The target is a bacterial four helix bundle protein.

Target sequence: MRDEVDKDEGGGVRDESEKDPSFPVSIPAEGKPRQDLRNRLKVYALRVLKLYDALPKRGAVHIITHQLARSGTSPLAHYREACRAKSNADFISKIEGGLQELDESDGWLELLVDGKYVPAKKLESLRAETNELISIFVTMVVNTKKRGKR

Starting binder: MSYREIALRAAERALELLEAARDGEITEEEFDREQERLARRGLREMGVPEESVEELARRVKEEVREEAGPGSPAQIVAAFYIALLRALRRQ

Predicted structure:
Amino acid sequence: MRDEVDKDEGGGVRDESEKDPSFPVSIPAEGKPRQDLRNRLKVYALRVLKLYDALPKRGAVHIITHQLARSGTSPLAHYREACRAKSNADFISKIEGGLQELDESDGWLELLVDGKYVPAKKLESLRAETNELISIFVTMVVNTKKRGKR
Amino acid sequence: MSYREIALRAAERALELLEAARDGEITEEEFDREQERLARRGLREMGVPEESVEELARRVKEEVREEAGPGSPAQIVAAFYIALLRALRRQ
Repeated sequence: MRDEVDKDEGGGVRDESEKDPSFPVSIPAEGKPRQDLRNRLKVYALRVLKLYDALPKRGAVHIITHQLARSGTSPLAHYREACRAKSNADFISKIEGGLQELDESDGWLELLVDGKYVPAKKLESLRAETNELISIFVTMVVNTKKRGKR
Repeated sequence: MSYREIALRAAERALELLEAARDGEITEEEFDREQERLARRGLREMGVPEESVEELARRVKEEVREEAGPGSPAQIVAAFYIALLRALRRQ
């Protein structure tokens, strides 16, 4: 499916019509940075699932971790859809969907700490990674919008 | 406009402000004041009660400094986005 030779710098029309489905989407060809982020989101999803498996399967903590399991595994799917986006607007929409899930995951992780279900130190690395993934998604949205204004 | 859309727009504006500071168009002190003003505007647009806006805007600025510090423009802008949504969530 993915070919790193499919990208063509001169293939698209750069007019103001961002809704034209014939425009090539400015998504880089499959390469190390795109594959690295896809893999990073997969590792993140697996870390979330590992946390889910490690915590009690009853009471309020289970309700929280069940929600986190859904929200923390969804950004990978949103990113995969963004990589197949047909326009910059479509790309931004898909990345914003992933941002919603990462924002929600940040909230569930905070609740696990504030509710004293998990010591803050044990979640420090996962919370830091959540923030870094949010940073990456925000950067993609902001930069894509900035390019569209030109 | 959703809260996320407001925070992303504020992040775009923060990038513009950061670029102006790096181009020498404003001083570091002016950047600091404008960043806090931008946070207040975003919080008001999100519906934060006026009596809470000043304190929450200061907390947003402090969190950005703590999380991004002397970081890249992208890191500062993202930290601003995160801090705004956290301020709303914790209200």

All structures and binding changes here are computed predictions, not measurements.

Binder Tyr81 packs against target Leu99, Asp103, Ile134 and Val138 and hydrogen-bonds to Asp103, while binder Arg90 pairs with target Glu110. Is p.Tyr81Val + p.Arg90His predicted to strengthen, weaken or preserve binding? It weakens it greatly, by this estimate, and no reliable pose emerges. Valine probably leaves a hydrophobic patch uncovered, and mostly neutral histidine is a poor partner for glutamate, though either mutation could dominate.

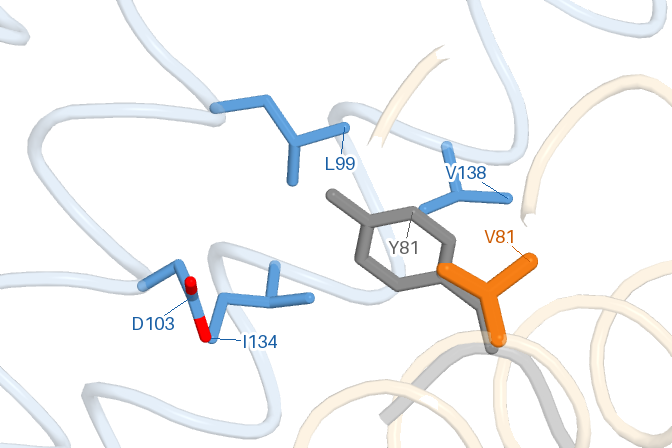
Binder p.Tyr81Val beside target Leu99, Asp103, Ile134 and Val138, with the old side chain gray, the new orange and target residues blue. Each close-up shows one of several predicted models, with close polar atoms joined by dashes; the discussion ignores those that don't recur across predictions.

Binder Arg4 touches target Leu99 and Gln100 and pairs with Asp103. Binder Glu67 has no lasting contact, and binder Arg89 bridges target Asp106 and Glu110 beside Gly107. Does p.Arg4Tyr + p.Glu67Asn + p.Arg89Lys make a weaker predicted binder? Yes, weaker. The tyrosine hydrogen-bonds to target Asp103, and the lysine also turns to Asp103, abandoning both of arginine's salt bridges, a plausible cost.

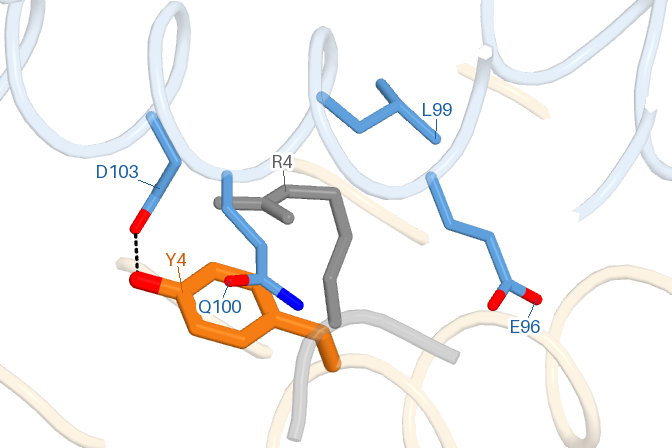
Binder p.Arg4Tyr with target Glu96, Leu99, Gln100 and Asp103.

Binder Glu19 pairs with target Lys146, binder Glu67 is free, and binder Tyr81 covers the hydrophobic patch. Should p.Glu19Tyr + p.Glu67Ser + p.Tyr81Trp bind better or worse than the running best, still the starting design? Far worse, in the prediction. The salt bridge disappears, and although tryptophan covers the same patch, binder Leu8 loses target Glu96, Leu99 and Val138. The larger ring may push the binder's first helix away.

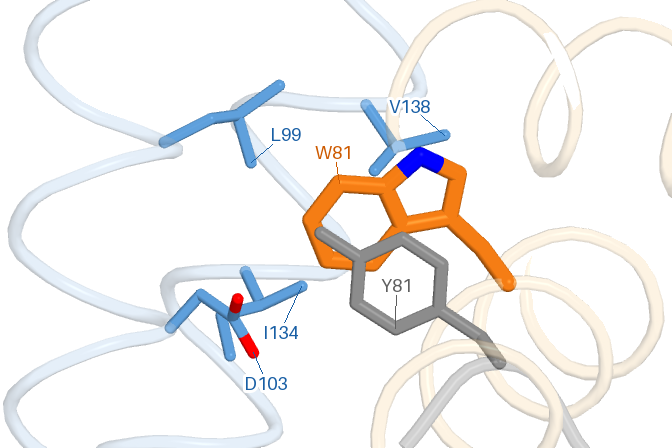
Binder p.Tyr81Trp with target Leu99, Asp103, Ile134 and Val138.

Binder Arg4 pairs with target Asp103, and binder Arg89 with target Asp106 and Glu110. What is your estimate for p.Arg4Lys + p.Arg89Ile? Predicted binding weakens sharply, with no convincing pose. Lysine retains its charge, but isoleucine cannot form salt bridges, making position 89 the likelier cause.

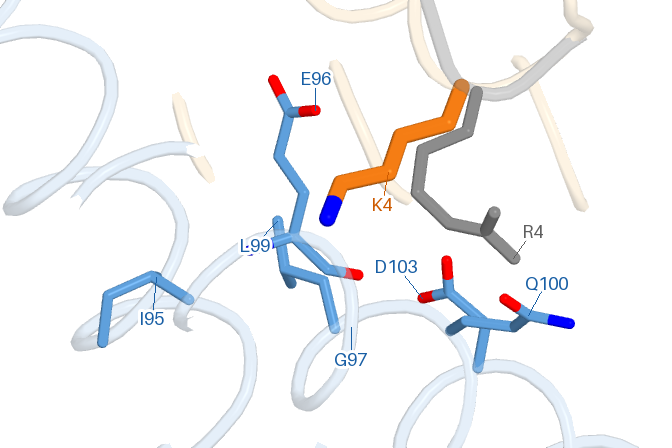
Binder p.Arg4Lys laid onto the earlier design's pose, near target Glu96, Leu99, Gln100 and Asp103.

Binder Glu67 has no steady partner, and binder Leu85 only grazes target Asp103. Is p.Glu67Gln + p.Leu85Lys expected to weaken binding? Yes, this variant is predicted to be weaker. The lysine rests against target Asp103 without forming a salt bridge, and binder Ile82 loses target Asn131. Opposite charges placed close together do not necessarily pair, though these contacts leave the drop largely unexplained.

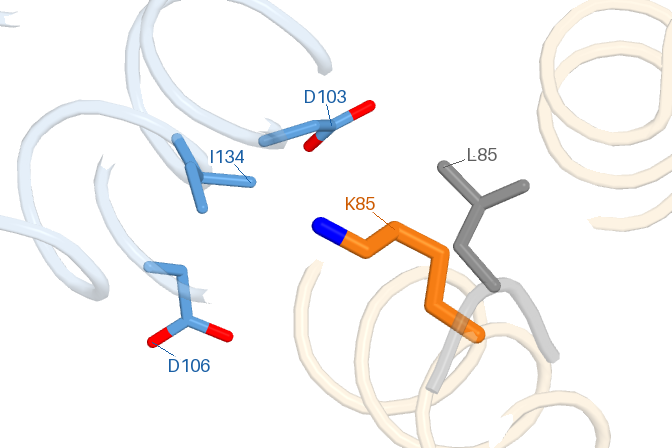
Binder p.Leu85Lys with target Asp103, Asp106 and Ile134.

Binder Arg4 and Glu19 pair with target Asp103 and Lys146, respectively, and binder Ala78 sits against target Ser135. Would you expect better or worse binding from p.Arg4Asn + p.Glu19Tyr + p.Ala78Leu? Much worse; the prediction settles on no dependable pose. Two charges that made salt bridges are gone, and leucine may overfill alanine's space, but these effects cannot be separated.

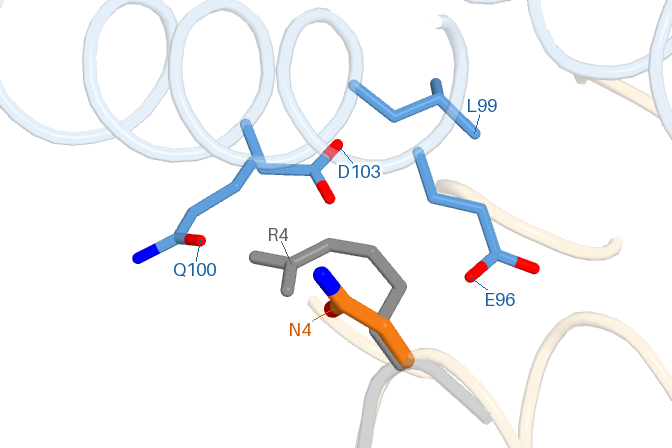
Binder p.Arg4Asn laid onto the earlier design's pose, near target Glu96, Leu99, Gln100 and Asp103.

Binder Arg4 lies against target Leu99, Gln100 and Asp103, whereas binder Arg65, on the third helix, has no steady contact. Does p.Arg4Tyr + p.Arg65His strengthen, weaken or preserve predicted binding? Strengthens, by this estimate, and both mutations enter the running best. The tyrosine packs against target Gln100 and Asp103, taking over the hydrogen bond to Asp103 from binder Tyr81. Binder Arg89 gains a salt bridge to that aspartate too. Since His65 stays out of contact, the tyrosine is the likelier contributor, suggesting that its companions caused the earlier setback.

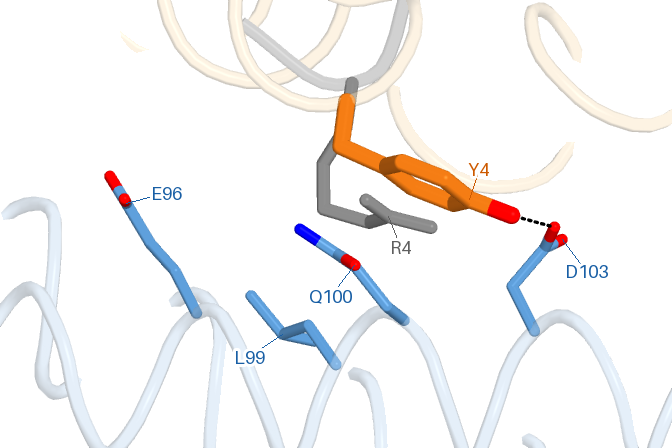
Binder p.Arg4Tyr with target Glu96, Leu99, Gln100 and Asp103.

Binder Ala11 brushes target Val138, and binder Glu12 lies along target Val142 and Lys145, pairing with the lysine. Does p.Ala11Gly + p.Glu12Asp give a weaker predicted binder? Yes, much weaker. Aspartate keeps the salt bridge but loses the packing, and glycine makes no steady contact. Glutamate's extra length probably matters, and glycine may also loosen the helix.

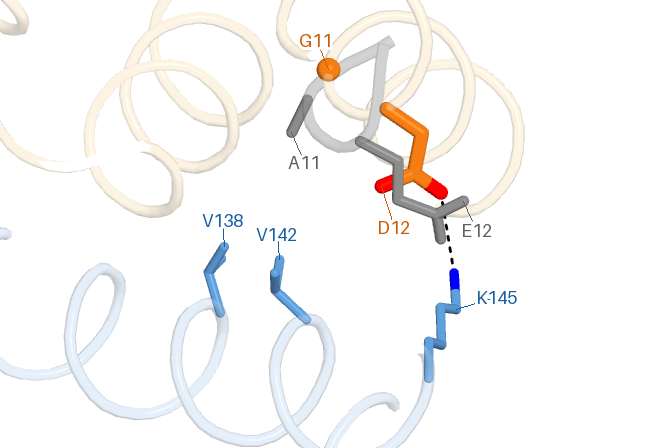
Binder p.Ala11Gly + p.Glu12Asp with target Val138, Val142 and Lys145.

Binder Tyr4 touches target Gln100 and Asp103, and binder Arg90 pairs with target Glu110. Is p.Tyr4Gln + p.Arg90Tyr modelled to bind better or worse than the running best? Worse; predicted binding drops steeply. Glutamine packs against target Glu96, Leu99 and Gln100, hydrogen-bonding to the Glu96 backbone. The new tyrosine offers target Glu110 only a hydrogen bond, and binder Arg89 loses target Asp103. Weaker charge pairing and the missing ring at position 4 may both contribute.

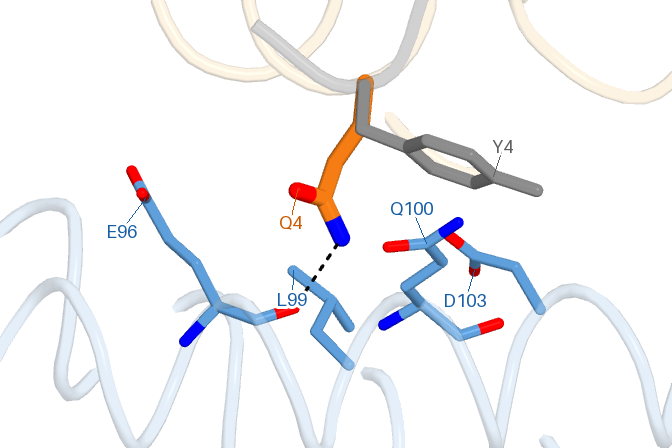
Binder p.Tyr4Gln with target Glu96, Leu99, Gln100 and Asp103.

Binder Glu19 pairs with target Lys146, and binder Arg89 with target Asp103, Asp106 and Glu110. How do you estimate p.Glu19Asp + p.Arg89Met affects binding? Weakens it severely, by this estimate, leaving no trustworthy pose. Methionine is long but brings no charge to this acidic cluster, and aspartate may fall short of the lysine.

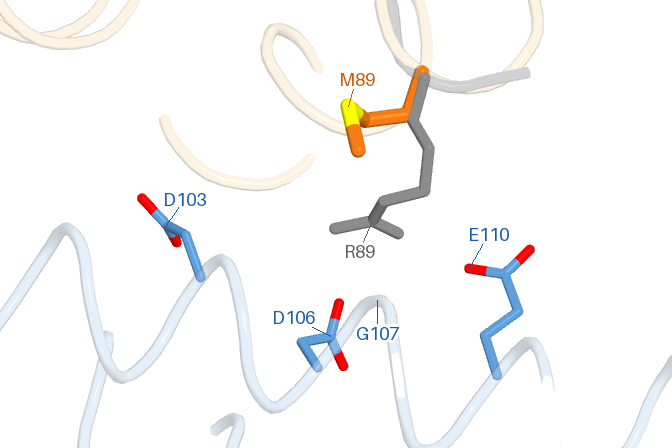
Binder p.Arg89Met with target Asp103, Asp106, Gly107 and Glu110.

Binder Leu8 nestles among target Glu96, Leu99, Val138 and Val141, while binder Leu15 skims target Val142 and Lys146. Might p.Leu8Tyr + p.Leu15Met weaken predicted binding? Yes, by a wide margin. Methionine packs against target Val142, but tyrosine keeps only Val141 of leucine's partners and shifts toward target Lys145. The rigid ring seems too bulky for this spot.

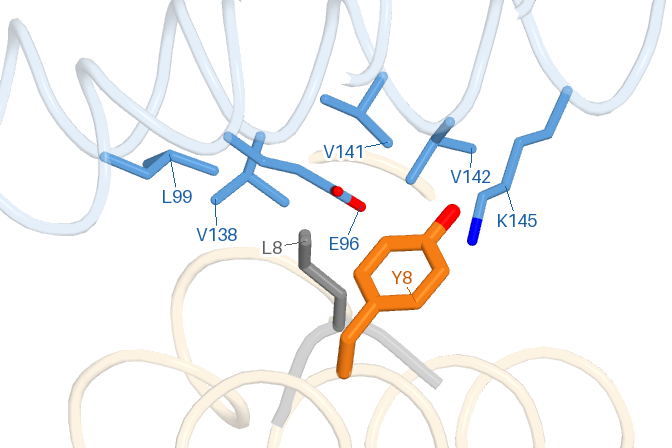
Binder p.Leu8Tyr with target Glu96, Leu99, Val138, Val141 and Lys145.

Binder Glu12 touches target Val142 and pairs with Lys145, and binder Ile82 meets target Asn131 and Ile134. Would p.Glu12His + p.Ile82Val be expected to bind better or worse? Far worse, as modelled. Histidine retains only target Val142, and valine only target Ile134. The lost salt bridge and thinner packing are both plausible costs.

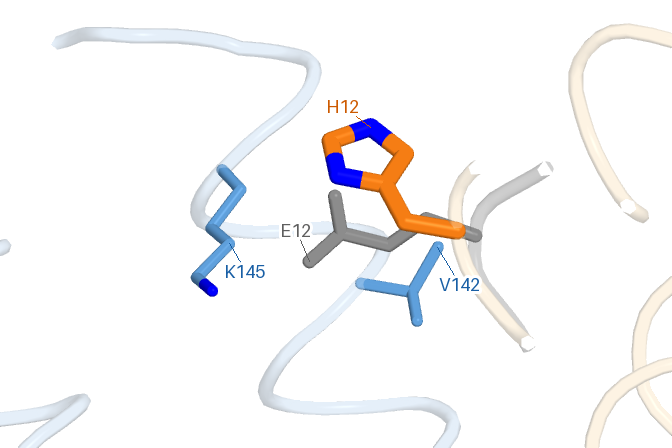
Binder p.Glu12His with target Val142 and Lys145.

Binder Tyr4 contacts target Gln100 and Asp103, binder Pro73 has no steady partner, and binder Ile82 rests on target Asn131 and Ile134. Does p.Tyr4Lys + p.Pro73Asp + p.Ile82Arg strengthen, weaken or preserve predicted binding? It weakens it greatly, and no credible pose remains. Placing arginine's charge against a hydrophobic residue may be costly, as may losing the ring or the proline at the start of the fourth helix.

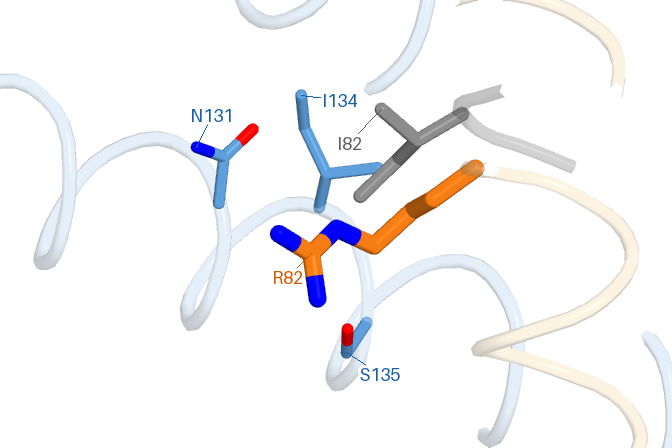
Binder p.Ile82Arg with target Asn131, Ile134 and Ser135.

Binder Leu8 contacts target Glu96, Leu99, Val138 and Val141, and binder Ala74 lightly touches target Ser135 and Thr139. Is p.Leu8Met + p.Ala74Glu a weaker predicted binder? Not weaker; stronger, in fact, and both mutations are carried forward. Methionine keeps the two target valines, glutamate packs against target Thr139, and binder Ala78 gains target Val138. Flexible methionine may let the helices settle where tyrosine could not, though the glutamate could equally be responsible.

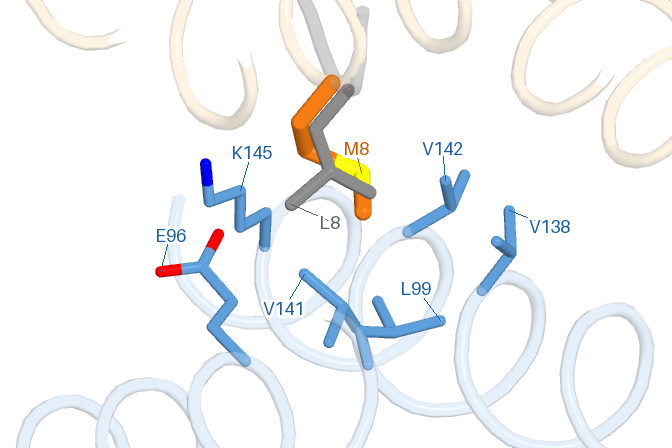
Binder p.Leu8Met with target Glu96, Leu99, Val138 and Val141.

Binder Val77 grazes target Val138 and Val142, and binder Ala78 fits against target Ser135 and Val138. Should p.Val77Ala + p.Ala78Leu bind better or worse than the running best? Far worse, in the prediction, with no reliable pose. Both variants containing Leu78 behave this way, suggesting that the helices approach too closely for leucine, although neither tests it alone.

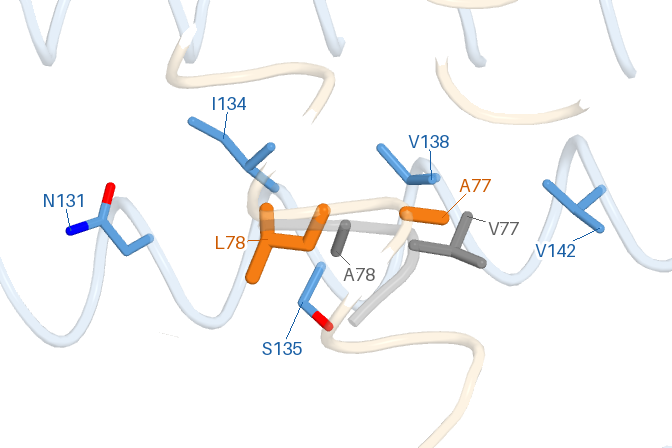
Binder p.Val77Ala + p.Ala78Leu with target Ile134, Ser135, Val138 and Val142.

Binder Leu15 skims target Val142 and Lys146, binder Ala21 has no steady contact, and binder Leu85 now packs against target Asp103. What is your estimate for p.Leu15Met + p.Ala21Val + p.Leu85Asn? Strengthens binding, by this estimate, and all three are kept. Methionine packs against target Val142, valine stays out of contact, and asparagine only brushes target Asp103. Binder Tyr4 moves from target Asp103 to hydrogen-bond with Glu96 and pack against Leu99, while binder Arg89 also releases Asp103. Better hydrophobic coverage may explain the gain, and Met15's presence here points to Tyr8 as the earlier problem.

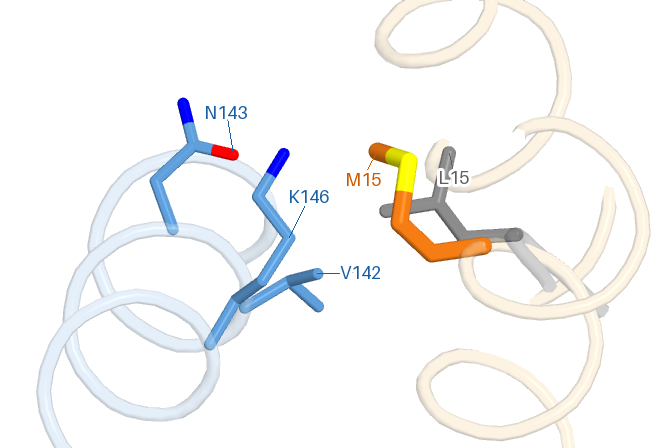
Binder p.Leu15Met with target Val142, Asn143 and Lys146.

This variant is the best overall, with a confidently modelled interface and far better predicted binding than the starting design.

Final binder: MSYYEIAMRAAERAMELLEAVRDGEITEEEFDREQERLARRGLREMGVPEESVEELARRVKEEVHEEAGPGSPEQIVAAFYIALNRALRRQ

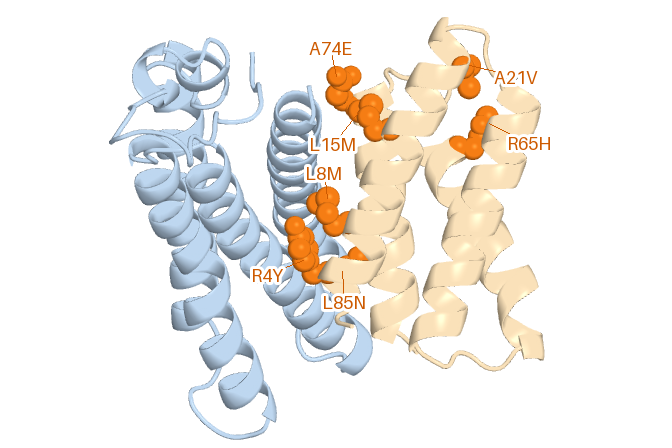
The final complex, with the target pale blue, the binder pale orange and side chains that differ from the start as orange spheres.

The predictions favor a binder whose first and fourth helices cover the target's hydrophobic strip of Leu99, Ile134, Val138, Val141 and Val142 with closely fitted side chains. On the binder, that means tyrosines at 4 and 81, flexible methionines at 8 and 15, isoleucine at 82 and a small alanine at 78, with Glu74 resting on target Thr139.

They also favor complementary charges at both ends. Binder Arg86, Arg89 and Arg90 meet target Asp106 and Glu110, while binder Glu12 and Glu19 reach target Lys145, Lys146 and Lys149. Although mutations were always tried in combination, the predictions argue against shortening or neutralizing these charged side chains, adding bulk at binder positions 8, 78 or 81, shrinking 81, or putting positive charge at 82 or 85.